# A helical minibinder against an anti-sigma factor antagonist

The starting design was a 75-residue minibinder that set its second and third helices, and the loop before helix 2, against an anti-sigma factor antagonist.

Target sequence: MNAEALNVEVTVVDPEVAVVAVQGDLDADTGTYLHHQLANQLVHGRRHLVLDLRAVPFMDSSGLGIIIRAINDTKRVDGSVRLAALAPALRRLLDLTGISVTTPVHADPEEALAAIPRTPPAPAAAESEGGASAGADRAATGPVPGSG

Starting binder: SKKALFAKMRRIAQRMIEEVDFPPEIADMILQNAIARILDEDELEEYVDDLAETYEEFKAYKERKEKKRGKKNNN

Co-folded model of the target and the binder:
């Protein structure tokens, strides 16, 4: 039980899309860890990230900076960041900064996923090949205990 | 009294920097967004009220987390 542990669960929905669920408070230390997790998804080829913040009751200014950086990083690869389930104070802050004008905010991660433009229009998506973004599989690397 | 509202907004943003360690860049984003939208006086007042509410929620949450509630003192 690590007091500094921020739970980050990554669910790879398809090769270019991941949902990153964050649990716990974001502060300067945990925010750096989240940044590394998000950057790692981009290195692995994800271009669209959904940040599920339902379990983040508090985020100081470090957390906001991480969100801004993720937005910029995904734009460099022609992708996107979408935010889901923000606490009201955080939503208000994004509105005040103007960030919510350019970064979509959704009620839950399913809405965010549905809005992502699918870069592979399924040229090989054999109509019933299964594997249609099955999601939820092997995302066990999420919680970042460092020791798995 | 837009001038007064902008001055109030600036003071609140400064408190966010000083009391909850907001980066000056983020505080500046708030000020610049308000300016860029060219709000009328009623809209600007609502904007300032939202900022004040945000500041109070962040401050209160920080205090609550530090002390489990921080009710050692009568309020």
């Amino acid at each position: 039980m690590n007091a500094e542990a921020l739970n980050v669960e990554v669910t790879v929905v398809d090769p270019e899309v991941a949902v990153v669920a964050v649990q716990g408070d974001l502060d300067a230390d945990t925010g750096t860890y989240l940044h590394h997790q998000l950057a790692n998804q981009l290195v692995h080829g994800r271009r669209h990230l959904v940040l599920d913040l339902r379990a983040v009751p508090f985020m100081d200014s470090s957390g906001l900076g991480i969100i801004i950086r993720a937005i910029n990083d995904t734009k460099r690869v022609d992708g996107s960041v979408r935010l889901a389930a923000l606490a009201p104070a955080l939503r208000r802050l994004l509105d005040l900064t103007g960030i919510s004008v350019t970064t979509p905010v959704h009620a839950d991660p399913e809405e965010a996923l549905a809005a992502i433009p699918r870069t592979p229009p399924a040229p090989a998506a054999a109509e019933s090949e299964g594997g249609a973004s099955a999601g939820a599989d092997r995302a066990a690397t999420g919680p970042v205990p460092g020791s798995g | 009294s837009k001038k007064a509202l902008f001055a109030k907004m600036r003071r609140i943003a400064q408190r966010m920097i000083e009391e909850v360690d907001f980066p000056p860049e983020i505080a500046d984003m708030i000020l610049q967004n308000a300016i860029a939208r060219i709000l009328d006086e009623d809209e600007l007042e609502e904007y300032v009220d939202d900022l004040a509410e945000t500041y109070e929620e962040f401050k209160a949450y920080k205090e609550r987390k530090e002390k489990k509630r921080g009710k050692k003192n009568n309020n």

The structures were modelled, so every effect on binding is a prediction rather than a measurement.

Both helices met target Leu96. Helix 3 continued past target Arg92 toward target Phe58 and nearby aspartates, while the loop rested on target Ser61. Residues below belong to the binder unless labelled as the target's; both chains began with a Phe58.

## Helix 3 and its surroundings

Trial 1 made Tyr47Ile/Leu51Phe/Phe58Tyr. Tyr47 and Leu51 had touched target Leu96, with Tyr47 hydrogen-bonding to its backbone, and Phe58 had met target Phe58, Asp60 and Leu93. Predicted affinity was far lower. Ile47 only grazed target Leu96, Phe51 still touched it, Tyr58 lost target Leu93, and the loop lost contacts with target Ser61. The combination may have unseated the binder.

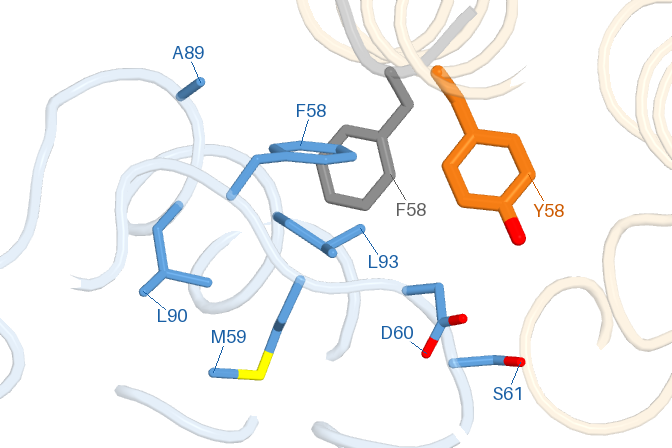
Phe58Tyr near target Phe58, Asp60 and Leu93, with the old side chain gray, the new orange and target residues blue. Here and below, any dashes link polar atoms that lie close in one sampled model; the text goes by what most predictions agree on, which may be fewer bonds.

Trial 2 paired Ala13Leu/Tyr47Phe. Ala13, in helix 1, had no lasting target contact, while Tyr47 bonded to target Leu96. The design ranked better and became the current lead. Phe47 kept the packing without the hydrogen bond, and Leu13 stayed off the target. A plain ring may suit this nonpolar spot, though Leu13 could have helped the fold.

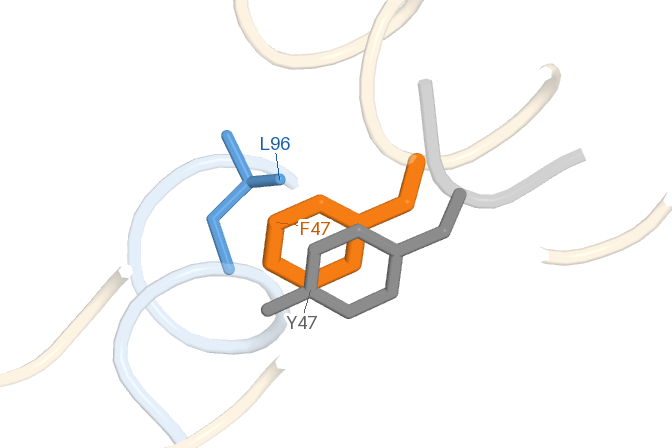
Tyr47Phe beside target Leu96.

Trial 3 introduced Glu53Tyr/Tyr61Met/Arg69Ile. Glu53 had formed a salt bridge with target Arg92, Tyr61 had touched target Asp25 and Phe58 and hydrogen-bonded to target Asp27, and Arg69 had no steady partner. The modelled interaction weakened. Tyr53 and Met61 still lay against target Arg92 and Phe58 respectively, so the missing polar bonds were a plausible cause.

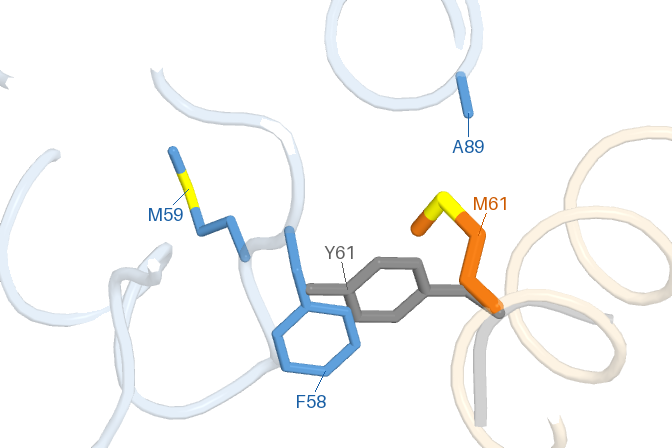
Tyr61Met near target Phe58, Met59 and Ala89, with the old binder overlaid on the new pose.

Trial 4 made Glu57Lys/Phe58Val. Glu57 had paired with target Arg92, and Phe58 had contacted target Phe58, Asp60, Ser61 and Leu93. The predicted effect was negative. Lys57 touched target Ala89 instead, and Val58 made no stable contact. Charge reversal beside an arginine and the loss of the ring probably both mattered.

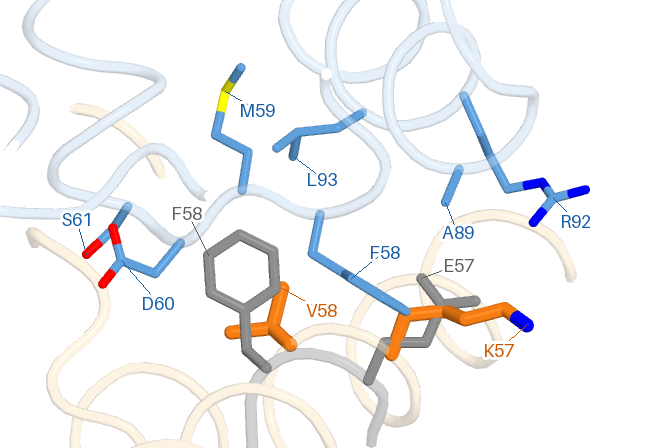
Glu57Lys/Phe58Val near target Phe58, Ala89 and Arg92.

Trial 5, Asp50Met, replaced a residue lying against target Arg92 and Leu96. It ranked worse. Methionine kept both contacts, which suggests that a negative charge near the arginine was worth more than added nonpolar surface.

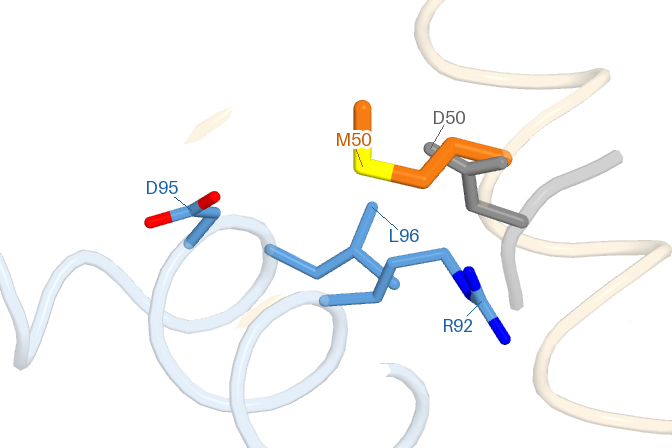
Asp50Met beside target Arg92, Asp95 and Leu96.

Trial 6, Phe58Lys, changed only the ring that met target Phe58, Asp60, Ser61 and Leu93. The modelled interface deteriorated. Lysine hydrogen-bonded to the backbone of target Met59, apparently too little to replace the ring's broad packing.

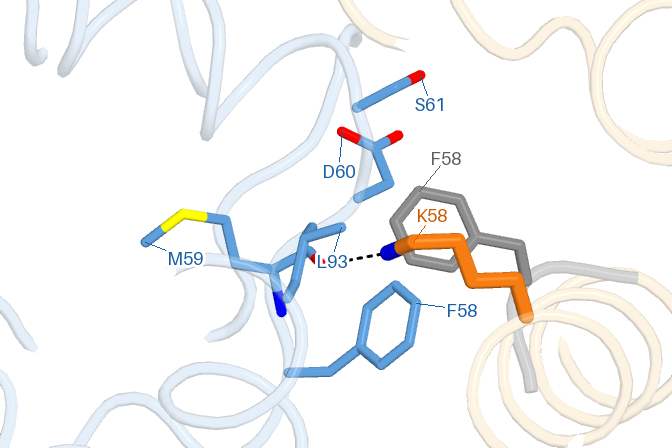
Phe58Lys among target Phe58, Met59 and Asp60.

Trial 7 combined Val20Ile/Phe47Tyr. Val20 had no regular target contact, and Phe47 rested on target Leu96. Predicted affinity was lower. Ile20 found no partner, while Tyr47 regained its backbone hydrogen bond. As in trial 2, the hydroxyl may not have repaid the cost of shedding water, although neither trial isolated it.

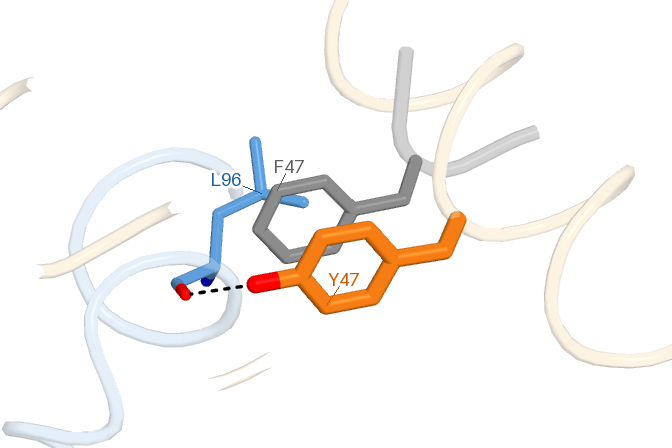
Phe47Tyr beside target Leu96.

Trial 8, Thr54Val, swapped a hydroxyl for a methyl in a residue touching target Leu96. The modelled interaction got weaker. Valine reached target Arg92 and Leu93 as well, while Asn33 lost target Gly98. These contacts do not clearly explain the result.

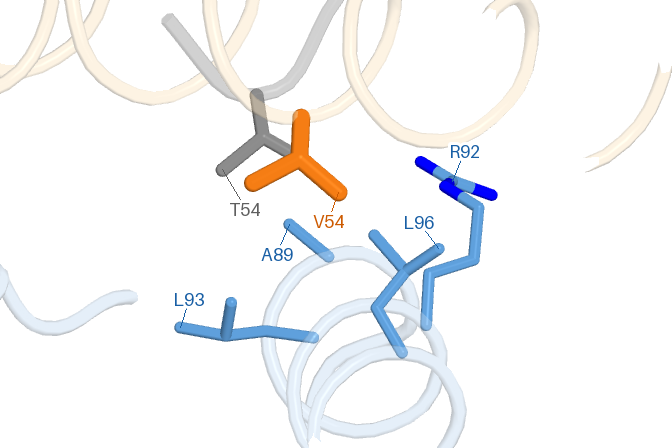
Thr54Val among target Arg92, Leu93 and Leu96.

## The target's Phe58 and Ser61 region

Trial 9, Tyr61Trp, enlarged the ring that touched target Asp25 and Phe58 and bonded to target Asp27. The variant ranked worse. Tryptophan lay against target Phe58 and Asp60 without that hydrogen bond, suggesting that tyrosine's hydroxyl suited this acidic edge.

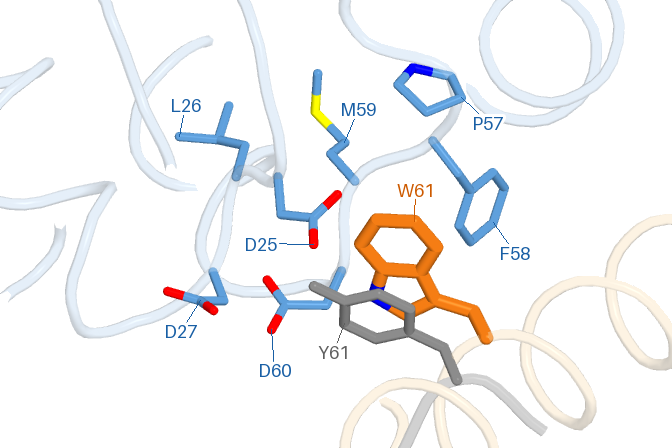
Tyr61Trp near target Asp25, Asp27, Phe58 and Asp60.

Trial 10 made Phe22Tyr/Ile26Val/Phe58Pro. Phe22 had touched target Ser61, Ile26 target Leu64, and Phe58 the patch around target Asp60. The predicted effect was strongly negative, and the binder could not be placed reliably. Proline lacks the backbone NH that a helix needs and may have disrupted helix 3, though the other mutations could have contributed.

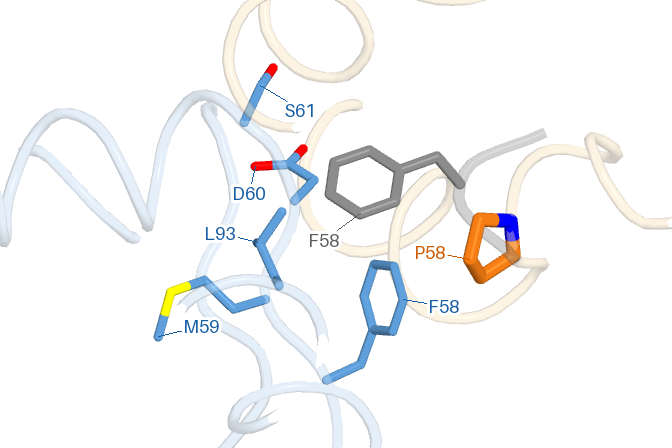
Phe58Pro near target Phe58, Asp60 and Leu93, with the variant overlaid on the earlier pose.

Trial 11 introduced Asp50Asn/Glu57Trp/Phe58Ile. Both acids had engaged target Arg92, Asp50 also touching target Leu96, and Phe58 had covered the patch around target Asp60. Predicted affinity fell. Asn50 kept only the arginine, Trp57 met target Phe58 and Ala89, and Ile58 had no lasting contact. The new packing seemingly could not offset the lost charges and ring.

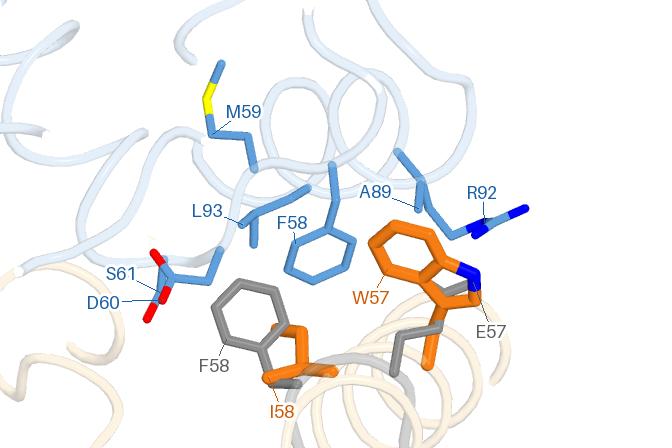
Glu57Trp/Phe58Ile near target Phe58, Ala89 and Arg92.

Trial 12, Phe58His, again replaced the side chain against target Phe58, Asp60, Ser61 and Leu93. The modelled interface improved, and this became the current lead. Histidine retained target Phe58 and Asp60. A compact polar ring probably suited this partly aromatic, partly acidic surface, keeping a flat face that valine, isoleucine and lysine lacked, without tyrosine's bulk.

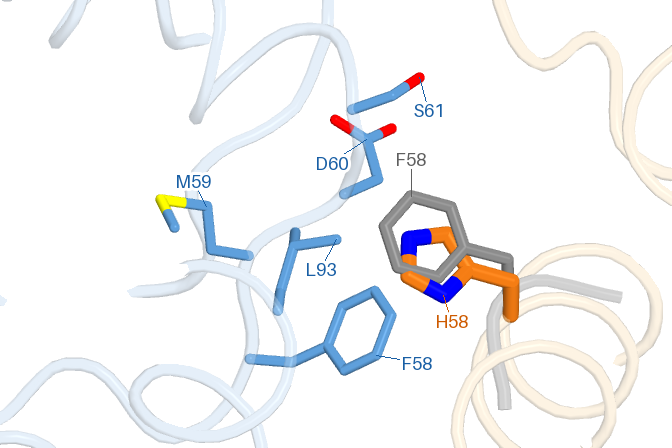
Phe58His among target Phe58, Asp60 and Ser61.

## The binder's loop and helix 2

Trial 13 made Pro23Leu/Asn33Ser/Glu57Asp. Pro23 had touched target Ser61, Asn33 had bonded to the backbone of target Asp95 and Leu96, and Glu57 had paired with target Arg92. Predicted affinity was higher, and all three mutations entered the current lead. Leu23 made a backbone hydrogen bond to target Ser61 and reached target Ser62. Ser33 kept the bond to target Leu96, Arg37 took up the one to target Asp95, and Asp57 preserved the salt bridge. Replacing proline frees a backbone NH, which may have helped, but no mutation was tested alone.

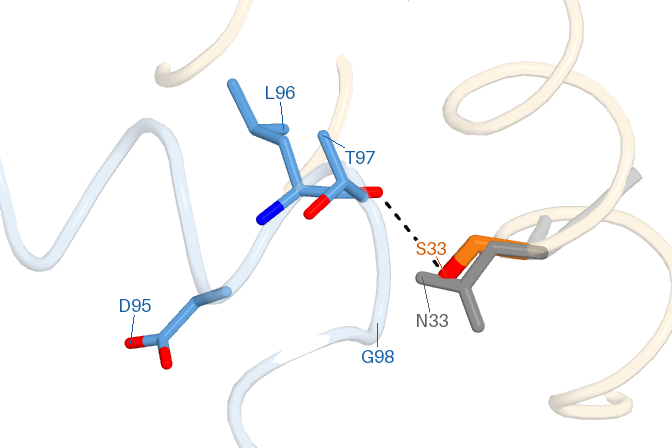
Asn33Ser beside target Asp95, Leu96 and Thr97.

Trial 14 combined Leu23Pro/Met29Gln/Phe47His. Leu23 had met target Ser61 and Ser62; Met29, target Ile68, Thr97 and Ile99; and Phe47, target Leu96. The design ranked worse. Pro23 lost the backbone bond, and Gln29 bonded to the backbone of target Thr97 but left both isoleucines. His47 still touched the leucine. Polar side chains likely fitted these greasy sites poorly.

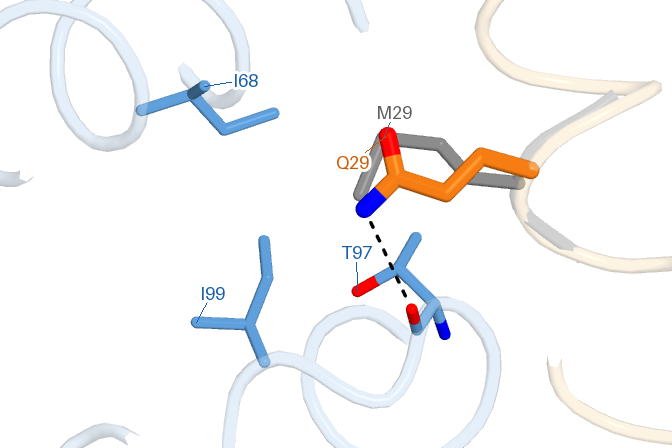
Met29Gln near target Ile68, Thr97 and Ile99.

## Around target Arg92 and Leu96

Trial 15 made Glu45Gln/Glu53Ile. Glu45 had no steady target partner, whereas Glu53 formed a salt bridge with target Arg92. Predicted affinity was essentially unchanged. Gln45 stayed off the target and Ile53 still leaned on the arginine, whose remaining bridge to Asp57 perhaps sufficed.

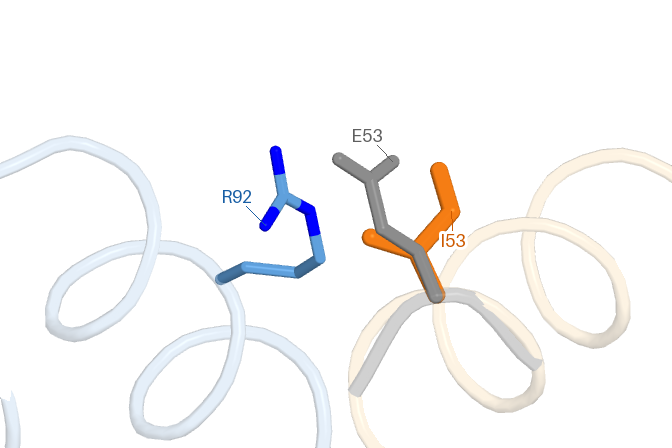
Glu53Ile beside target Arg92.

Trial 16 introduced Ile30Val/Asp57Ser/Lys68Ser. Ile30 had touched target Leu96 and Thr97, Asp57 had paired with target Arg92, and Lys68 had brushed target Ala3 and Glu4. The variant ranked about level with the current lead, which stayed. Val30 kept both contacts, Ser57 grazed target Phe58, and Ser68 had no stable contact. Here Glu53 may have satisfied the arginine.

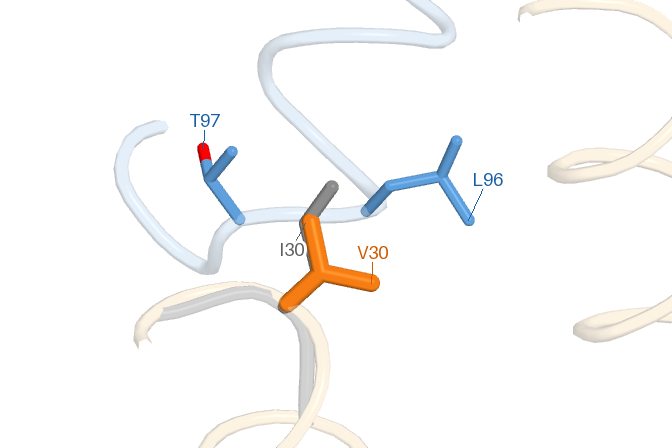
Ile30Val beside target Leu96 and Thr97.

Trial 17 paired Arg37Tyr/Leu51Glu. Arg37 had bonded to the backbone of target Asp95, and Leu51 had rested against target Leu96. The design ranked far worse, with no dependable binding arrangement. Burying a charge beside the leucine is a likely cause, though the effect of losing Arg37 cannot be separated from it.

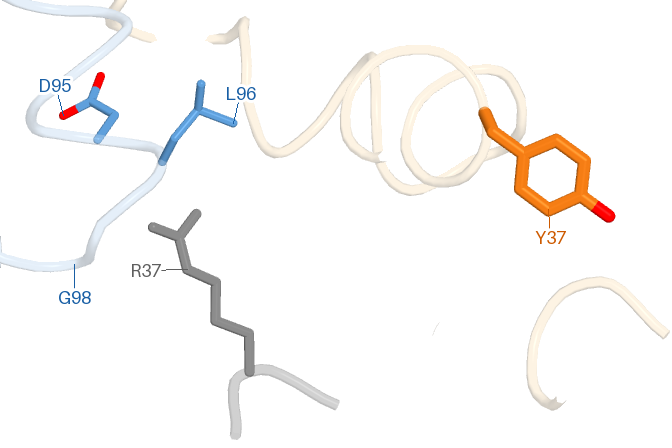
Arg37Tyr near target Asp95, Leu96 and Gly98, with the variant overlaid on the earlier pose.

Trial 18 made Ile30Val/Glu53Leu, where Ile30 had touched target Leu96 and Thr97 and Glu53 had bridged to target Arg92. The predicted effect was neutral, and the current lead stayed. Both replacements kept their packing, again suggesting that this salt bridge was dispensable while Asp57 remained.

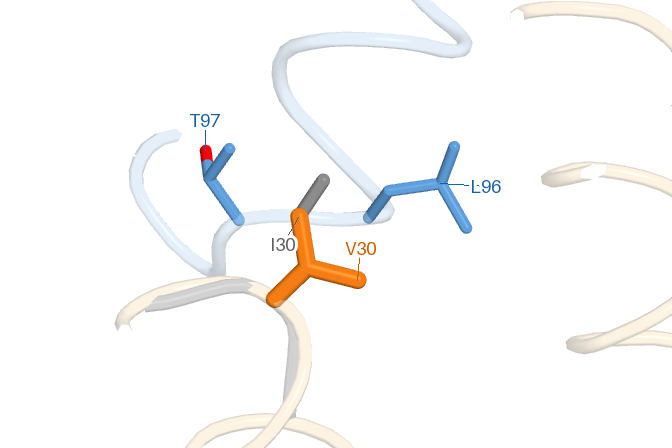
Ile30Val next to target Leu96 and Thr97.

## The whole interface

The best design came from trial 13 and ranked far better than the start, carrying Ala13Leu/Pro23Leu/Asn33Ser/Tyr47Phe/Glu57Asp/Phe58His.

Final binder: SKKALFAKMRRILQRMIEEVDFLPEIADMILQSAIARILDEDELEEFVDDLAETYEDHKAYKERKEKKRGKKNNN

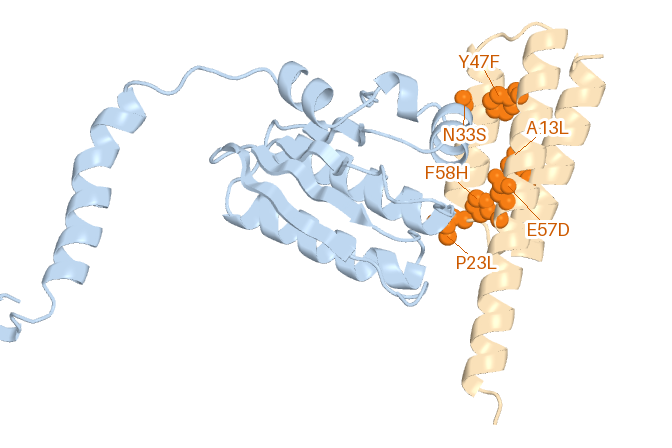
The final complex, with the target pale blue, the binder pale orange and the changed side chains as orange spheres.

The predictions favored nonpolar cover for target Leu96 and its neighbors: Phe47, Leu51, Met29, and isoleucine or valine at 30. Around it, they favored hydrogen bonds from Ser33 and Arg37 to the target backbone, and from the backbone of a non-proline residue at 23 to target Ser61.

At 58 they preferred a compact polar ring, and in the final model His58 also bonded to the backbone of target Ser61. Tyr61 suited target Asp27, while Asp50 and Thr54 were best left alone. Target Arg92 appeared to need only one of the acids at 53 and 57 in the later designs. The predictions argued against non-ring side chains or extra bulk at 58 and, from combined mutations only, against proline in helix 3, a positive charge beside target Arg92, and polar or charged residues in the nonpolar cover.